Researcher: The target is the large ribosomal subunit protein bL21 from Actinomycetes: MSIQVVYAIVKAGGRQEKVSVGDVVVVDKLAGEIGDEVTLAPVMLVDGDAVTTAAADLAKSSVKAEIIGDEKGPKINILKFKNKTGFRKRQGHRAQLTAVKVTAIK

The starting design is a 79-residue minibinder: SPIIRSVEIYIEVMEEIIREAKEKGLPKLAKLARNIKRALEELLEEVKSGEMSDEEAEEKLESFILVIEAIKELLKANN

Here is the predicted structure of the unmutated complex.
């Protein structure tokens, strides 16, 4: 069994995710239609025994993904600062998210 | 500083992973682990020298931790 897998660490929705080709990752809502290609920025790339971490080297790489649908985040039902205007202005009922399927890591 | 100590701990973890990969006859995994250890050593030097802020180092270490955990799973799968 081969132990060589190409994968990347990407920033998705304020968190880091480990992804390989074929993985689905949920990101902040993207403009676009199902089937549209998007590019995710890698924070780290692993290709077999090769590790790429420097920003200049990562700029030569890309993680490609395809939009496969919309997702909704967990419901927000925390009842804090009802009397406070600032927080309430920015509180949505659910975060709007997009599911993308990784198609290539180069 | 706390981030320096954390990076040092993960360097030690990688030393153990390298030994285990060699014992299990997994030379490509051992080489990956050595390359990750070297990258952690570079991170450590950047933090110590002030070239990288503690906050940047914490974010970078998070990405290393994700990869280290994946390697630990590969070691278990090749047991």

Where does it sit?

Modeller: The binder's helix 3 lies across the target's strands, meeting hydrophobic Tyr7, Ile9, Met44 and Val46 and polar Lys11, Gln16 and Lys18. Helix 2 reaches the target's loop at Asp49. All structures and effects on binding here are a prediction model's best guesses, not measurements. Each design is built on and compared with the best so far, the reference.

Researcher: What happens with Asn35 to Gln, Lys60 to Glu and Glu62 to Asp?

Modeller: Asn35 hydrogen-bonds to the backbone of target Asp49, and Lys60 to that of target Val43 and Thr53. Glu62 rests against target Gln16. Predicted affinity decreases sharply, and the model cannot place the binder reliably. Glutamate cannot donate lysine's hydrogen bonds, which may matter, but the three changes share the result.

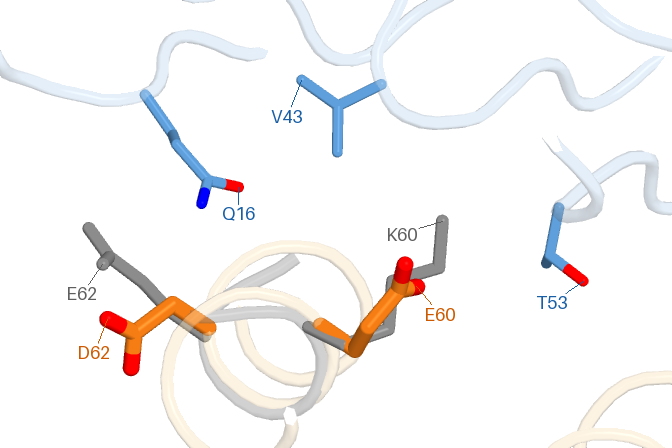
Lys60 to Glu and Glu62 to Asp, laid onto the earlier pose near target Gln16, Val43 and Thr53, with old side chains gray, new ones orange and target residues blue. Only one of the repeated predictions is pictured each time, with dashes for its possible hydrogen bonds; the text counts only contacts that most of the models share.

Researcher: And Asn35 to Asp, Lys60 to His and Leu66 to Phe?

Modeller: The same two hydrogen-bonding residues change, along with Leu66, which lies against target Ile9 and Gln16. This design badly underperforms in silico, with no trustworthy pose. Lost hydrogen bonds or crowding by the phenyl ring could each explain it.

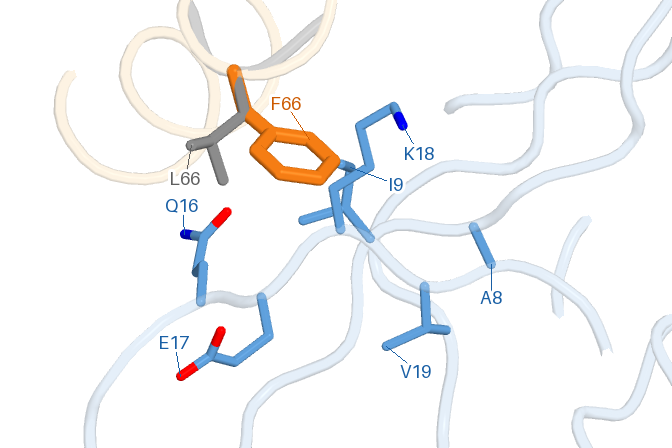
Leu66 to Phe, laid onto the earlier pose beside target Ile9, Gln16 and Lys18.

Researcher: What about Lys31 to Arg with Ile36 to Val?

Modeller: Lys31 forms a salt bridge with target Asp49, while Ile36 only grazes target Val51. Predicted affinity increases, and this becomes the reference. Arg31 keeps the bridge, Val36 stays marginal, and binder Lys28 now meets target Ile3. Arginine's broad guanidinium group may pair better with the carboxylate, though neither change is isolated.

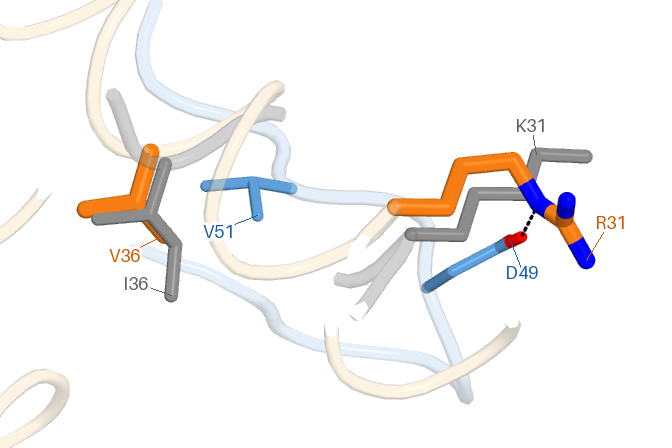
Lys31 to Arg and Ile36 to Val, with target Asp49 and Val51.

Researcher: How does Val67 to Ser fare?

Modeller: Val67 nestles among target Ile9, Met44 and Val46. The change brings a large decrease in predicted affinity. Ser67 hydrogen-bonds to target Tyr7, but the pose shifts and Lys60 loses its bond to target Val43. A small hydroxyl group seems a poor substitute for filling that hydrophobic patch.

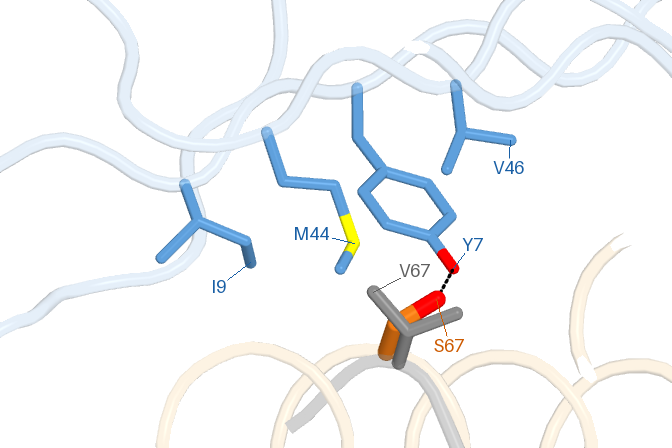
Val67 to Ser, with target Tyr7, Ile9, Met44 and Val46.

Researcher: Suppose we take Asn35 to Arg and Leu66 to His.

Modeller: Asn35 bonds to the target's loop backbone, and Leu66 covers target Ile9 and Gln16. The pair underperforms heavily in silico, leaving the pose uncertain. Arginine may be too long for that bond, or histidine too polar beside isoleucine.

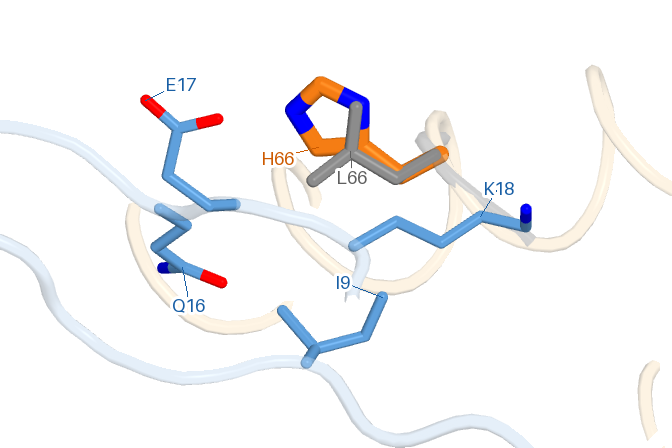
Leu66 to His, laid onto the earlier pose near target Ile9 and Gln16.

Researcher: What does Val67 to Phe do?

Modeller: It replaces the valine against target Ile9, Met44 and Val46. Predicted affinity decreases steeply, and no dependable pose emerges. The ring is probably too big; together with serine, this suggests the spot selects for size as well as hydrophobicity.

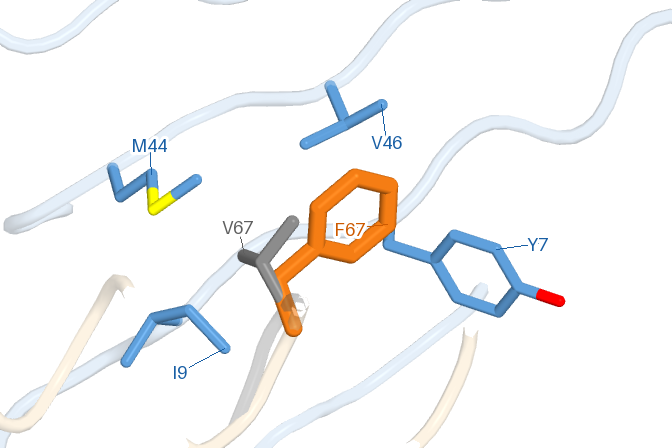
Val67 to Phe, with target Tyr7, Ile9, Met44 and Val46.

Researcher: And Leu29 to Tyr with Val67 to Leu?

Modeller: Leu29 touches target Ile3, and Val67 occupies that same patch. The design underperforms in silico. Tyr29 finds no lasting contact, while Leu67 meets target Met44, Val46 and Val51 but leaves Ile9. Lys60 also lets go of target Val43, and Glu62 of Gln16. Leucine may fit less neatly, though the tyrosine could contribute.

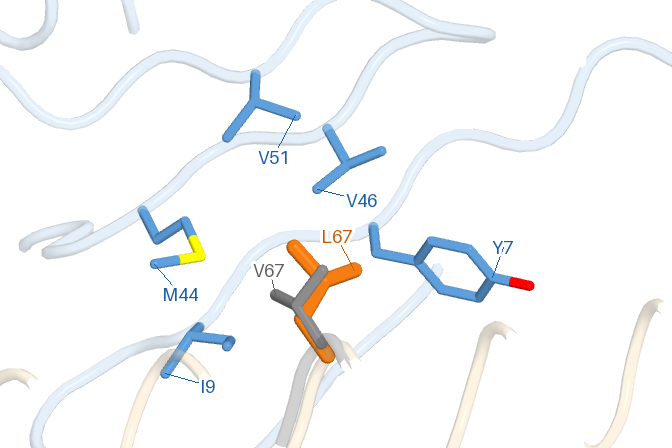
Val67 to Leu, with target Ile9, Met44, Val46 and Val51.

Researcher: Does Asn78 to Gly matter?

Modeller: Asn78, at the end of helix 3, just brushes target Met1. Predicted affinity is essentially unchanged, so the reference stays. Gly78 has no stable contact, and there was presumably little to lose.

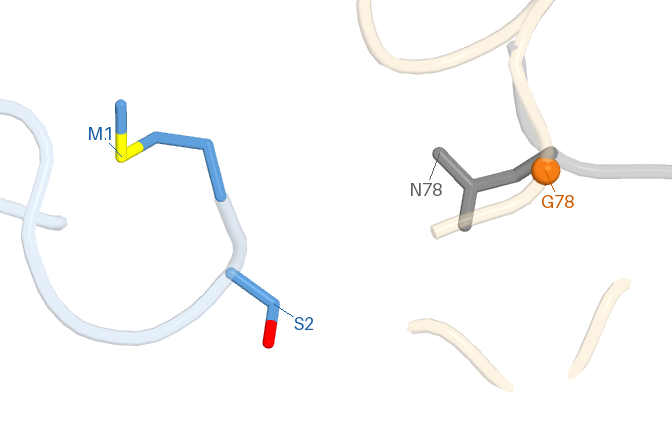
Asn78 to Gly, near target Met1 and Ser2.

Researcher: What about Ala70 to Asp?

Modeller: Ala70 sits against target Lys18. This design outperforms the reference in silico and replaces it. Asp70 forms a salt bridge with Lys18, and both touches and hydrogen-bonds to target Tyr7. Binder Lys28 and Glu62 lose some packing, but a carboxylate that satisfies a nearby amine and hydroxyl apparently outweighs that.

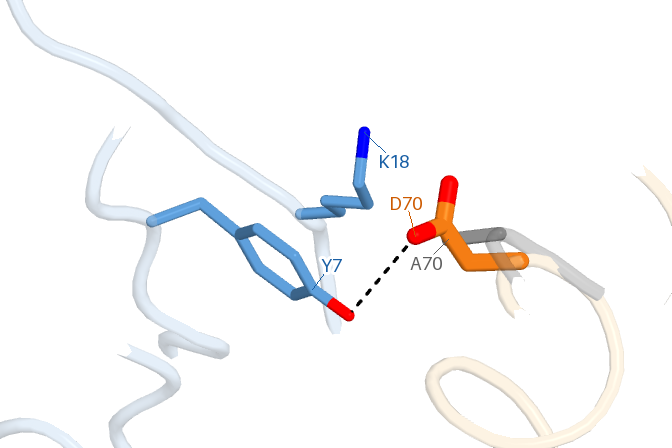
Ala70 to Asp, with target Tyr7 and Lys18.

Researcher: How about Lys28 to Tyr and Phe64 to His?

Modeller: Lys28 skims target Met1 and Asp49, whereas Phe64 presses on target Met44 and Thr53. There is a large decrease in predicted affinity, with no credible pose. A smaller, polar ring over methionine is a plausible cause, but Tyr28 cannot be cleared.

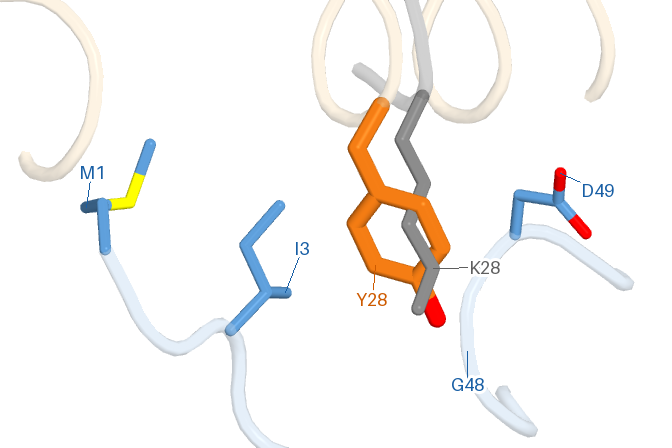
Lys28 to Tyr, near target Met1, Ile3 and Asp49.

Researcher: Take Lys28 to Gln, Glu59 to Lys and Glu62 to Gly.

Modeller: Lys28 is peripheral, Glu59 makes a salt bridge with target Lys11, and Glu62 now hydrogen-bonds to target Gln16. Predicted affinity decreases. Gln28 reaches target Ser2 and the Ile3 backbone, but Lys59 puts a positive charge beside Lys11 and Gly62 hardly meets Gln16. Binder Ser63 also trades packing on target Ile9 for a bond to Gln16. Repulsion and the lost Glu62 bond are likely costs.

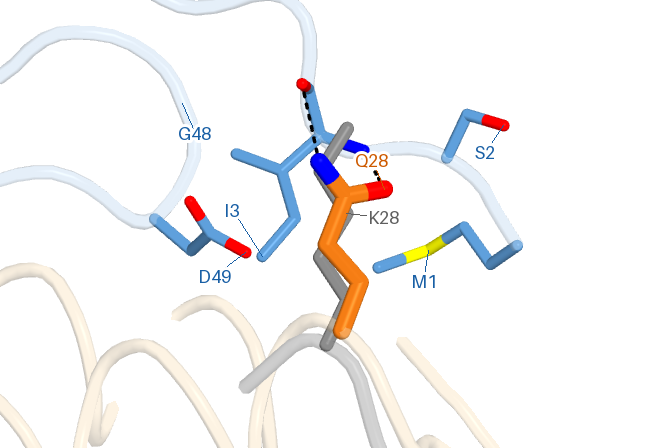
Lys28 to Gln, with target Ser2, Ile3 and Asp49.

Researcher: What does Phe64 to Leu give on its own?

Modeller: Phe64 spans target Met44 and Thr53. Leucine underperforms by a wide margin in silico. It keeps Met44 only, Ser63 and Val67 come away from target Ile9, and Lys60 loses target Val43. New contacts with target Gln16 do not compensate. The broad ring seems to seat the whole helix.

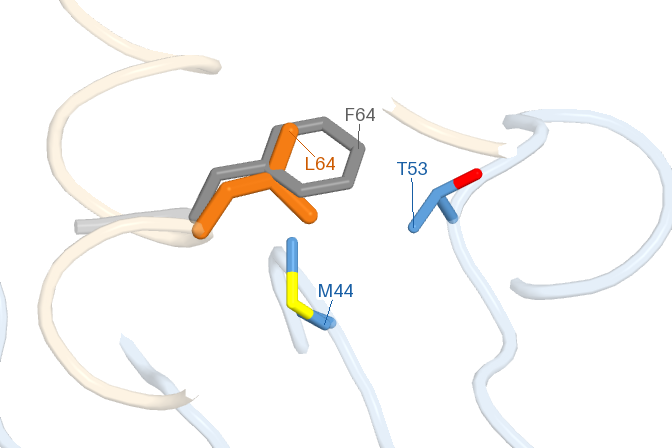
Phe64 to Leu, with target Met44 and Thr53.

Researcher: And Glu8 to Arg, Lys28 to Gln and Lys60 to Met?

Modeller: Glu8, in helix 1, has no regular target contact, Lys28 has only faint ones, and Lys60 bonds to the backbone of target Val43 and Thr53. Predicted affinity holds about level, and the reference stands. Arg8 stays clear, Gln28 and Leu29 meet target Ile3, and Met60 only grazes target Val43, Met44 and Thr53. Lysine's bonds therefore look dispensable here, unless gains elsewhere mask their loss.

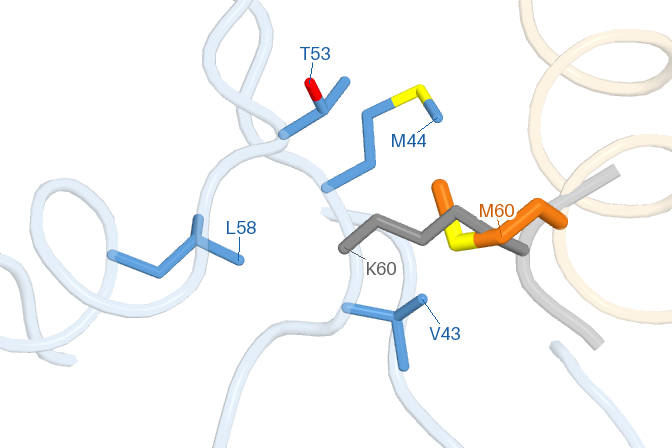
Lys60 to Met, with target Val43, Met44 and Thr53.

Researcher: What about Leu32 to Ile with Lys60 to Leu?

Modeller: Leu32 leans on target Asp49, and Lys60 makes those backbone bonds. Predicted affinity decreases greatly, and the binder has no settled position. Since methionine was tolerated at 60, lost bonds alone seem insufficient. The altered branching at either position may be the trouble.

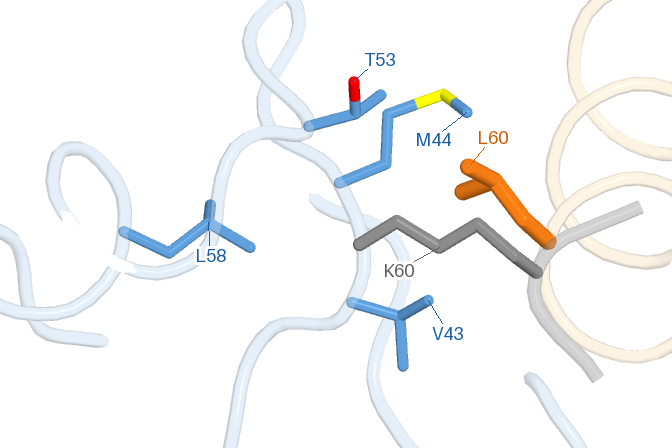
Lys60 to Leu, near target Val43, Met44 and Thr53.

Researcher: Consider Arg31 to Thr and Glu59 to Pro.

Modeller: Both make salt bridges, Arg31 with target Asp49 and Glu59 with target Lys11. In silico, the design underperforms. Thr31 still touches Asp49 and the Pro59 backbone still bonds to target Gln16, but both bridges vanish, as does Lys60's bond to target Val43. The missing charge pairs probably matter, and proline may also strain the helix.

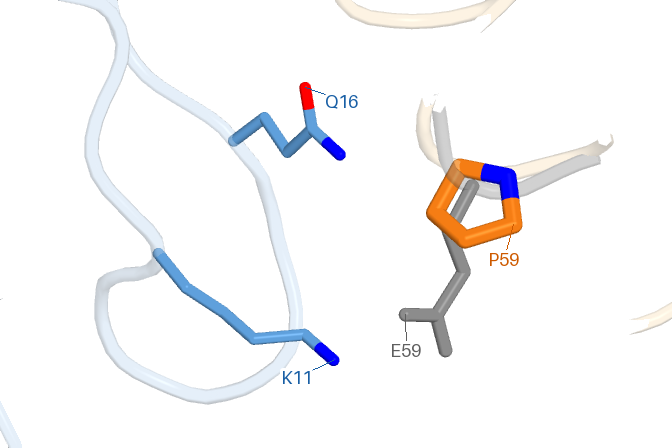
Glu59 to Pro, with target Lys11 and Gln16.

Researcher: What follows from Leu29 to Asp and Asp70 to Met?

Modeller: Leu29 now touches target Met1, and Asp70 pairs with target Tyr7 and Lys18. Predicted affinity decreases. Asp29 makes no consistent contact, although Leu32 gains target Val46. Met70 lies against Tyr7 and Lys18 without the hydrogen bond or salt bridge. That fits a preference for an acid at 70, though the change at 29 may share the blame.

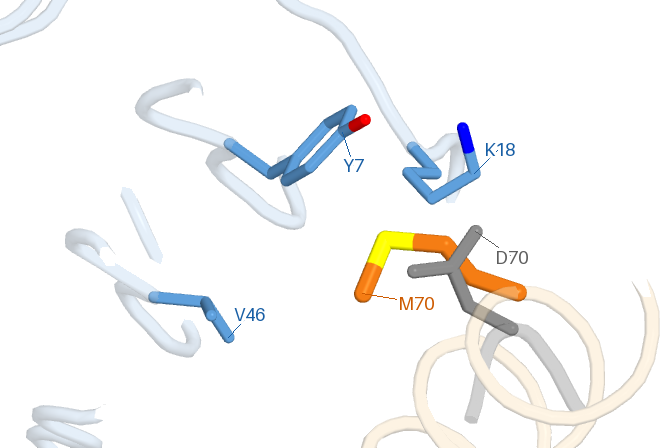
Asp70 to Met, with target Tyr7, Lys18 and Val46.

Researcher: And Ala39 to Gln with Ser63 to Trp?

Modeller: Ala39 scarcely reaches target Thr53. Ser63 is tucked against target Ile9, Val43 and Met44, its backbone bonded to target Gln16. This one severely underperforms in silico, and no convincing pose remains. Tryptophan probably cannot fit where the helix lies so close, but it is not tested alone.

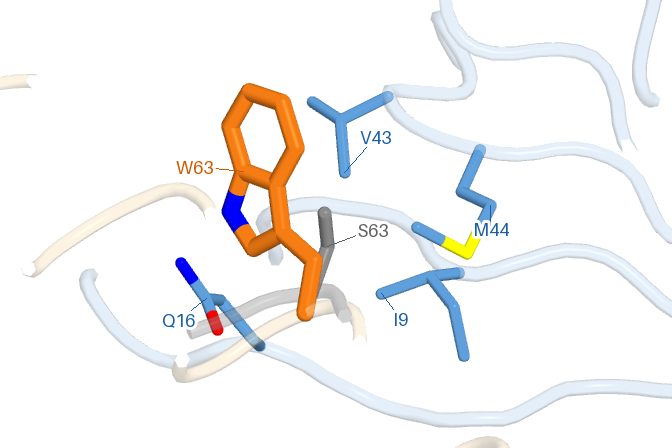
Ser63 to Trp, with target Ile9, Gln16, Val43 and Met44.

Researcher: What about Asn35 to Gln by itself?

Modeller: Asn35 supplies the hydrogen bond to the backbone of target Asp49. With glutamine, predicted affinity decreases. Gln35 loses the bond and merely brushes target Asp49 and Val51. The extra methylene seems to carry the amide out of position.

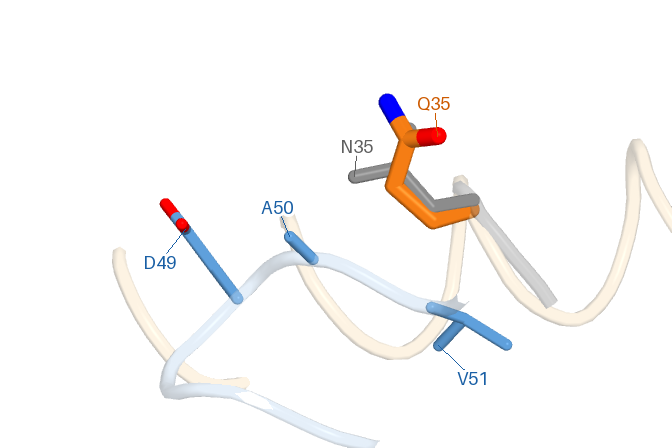
Asn35 to Gln, with target Asp49, Ala50 and Val51.

Researcher: And Lys28 to Gln, Ala39 to Leu and Ser63 to Ala?

Modeller: Lys28 lightly touches target Met1 and Asp49, Ala39 lightly touches target Thr53, and Ser63 sits on target Ile9, Val43 and Met44. The design outperforms the reference in silico and takes its place. Gln28 remains peripheral, while Leu39 now packs against target Val51. Ala63 keeps Ile9, Met44 and the backbone bond to target Gln16. Glu62 regains packing on Gln16, and Val67 loses Met44. Added hydrophobic contact at 39 and removal of a hydroxyl from nonpolar surroundings at 63 could both help; neither is isolated.

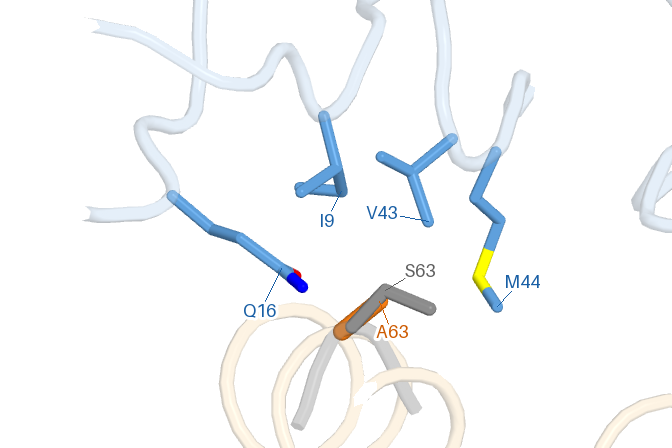
Ser63 to Ala, with target Ile9, Gln16, Val43 and Met44.

Researcher: Which design is best overall?

Modeller: That one. It carries Lys28 to Gln, Lys31 to Arg, Ile36 to Val, Ala39 to Leu, Ser63 to Ala and Ala70 to Asp. Its modelled interface is confident, and its predicted affinity is far above the start's.

The final sequence is: SPIIRSVEIYIEVMEEIIREAKEKGLPQLARLARNVKRLLEELLEEVKSGEMSDEEAEEKLEAFILVIEDIKELLKANN

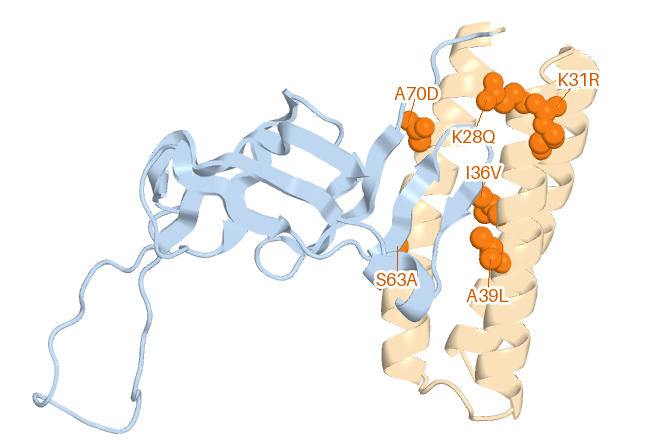
The whole final complex, with the target pale blue, the binder pale orange and side chains that differ from the start as orange spheres.

Researcher: So what does this target want from a binder?

Modeller: The predictions favor a closely fitted hydrophobic face on helix 3. That means Phe64 over target Met44 and Thr53, Val67 against target Tyr7, Ile9 and Val46, and a small residue such as Ala63 on target Ile9 and Met44. Leu66 beside Ile9 and Leu39 on target Val51 extend that face, on evidence from combined changes only.

Around it, they favor complementary charges: Asp70 for target Lys18, Glu59 for target Lys11 and Arg31 for target Asp49. Asn35 suits the Asp49 backbone, with Leu32 alongside. Lys60 bonds to the target's Thr53 backbone, though methionine may serve, and binder positions 8 and 78 appear tolerant.

The clearest predicted penalties come from a polar or bulky residue at 67, leucine for the ring at 64, and a longer amide at 35. Bulk at 63, a positive charge at 59 and rings at 66 also look worth avoiding, though each appears only alongside other changes.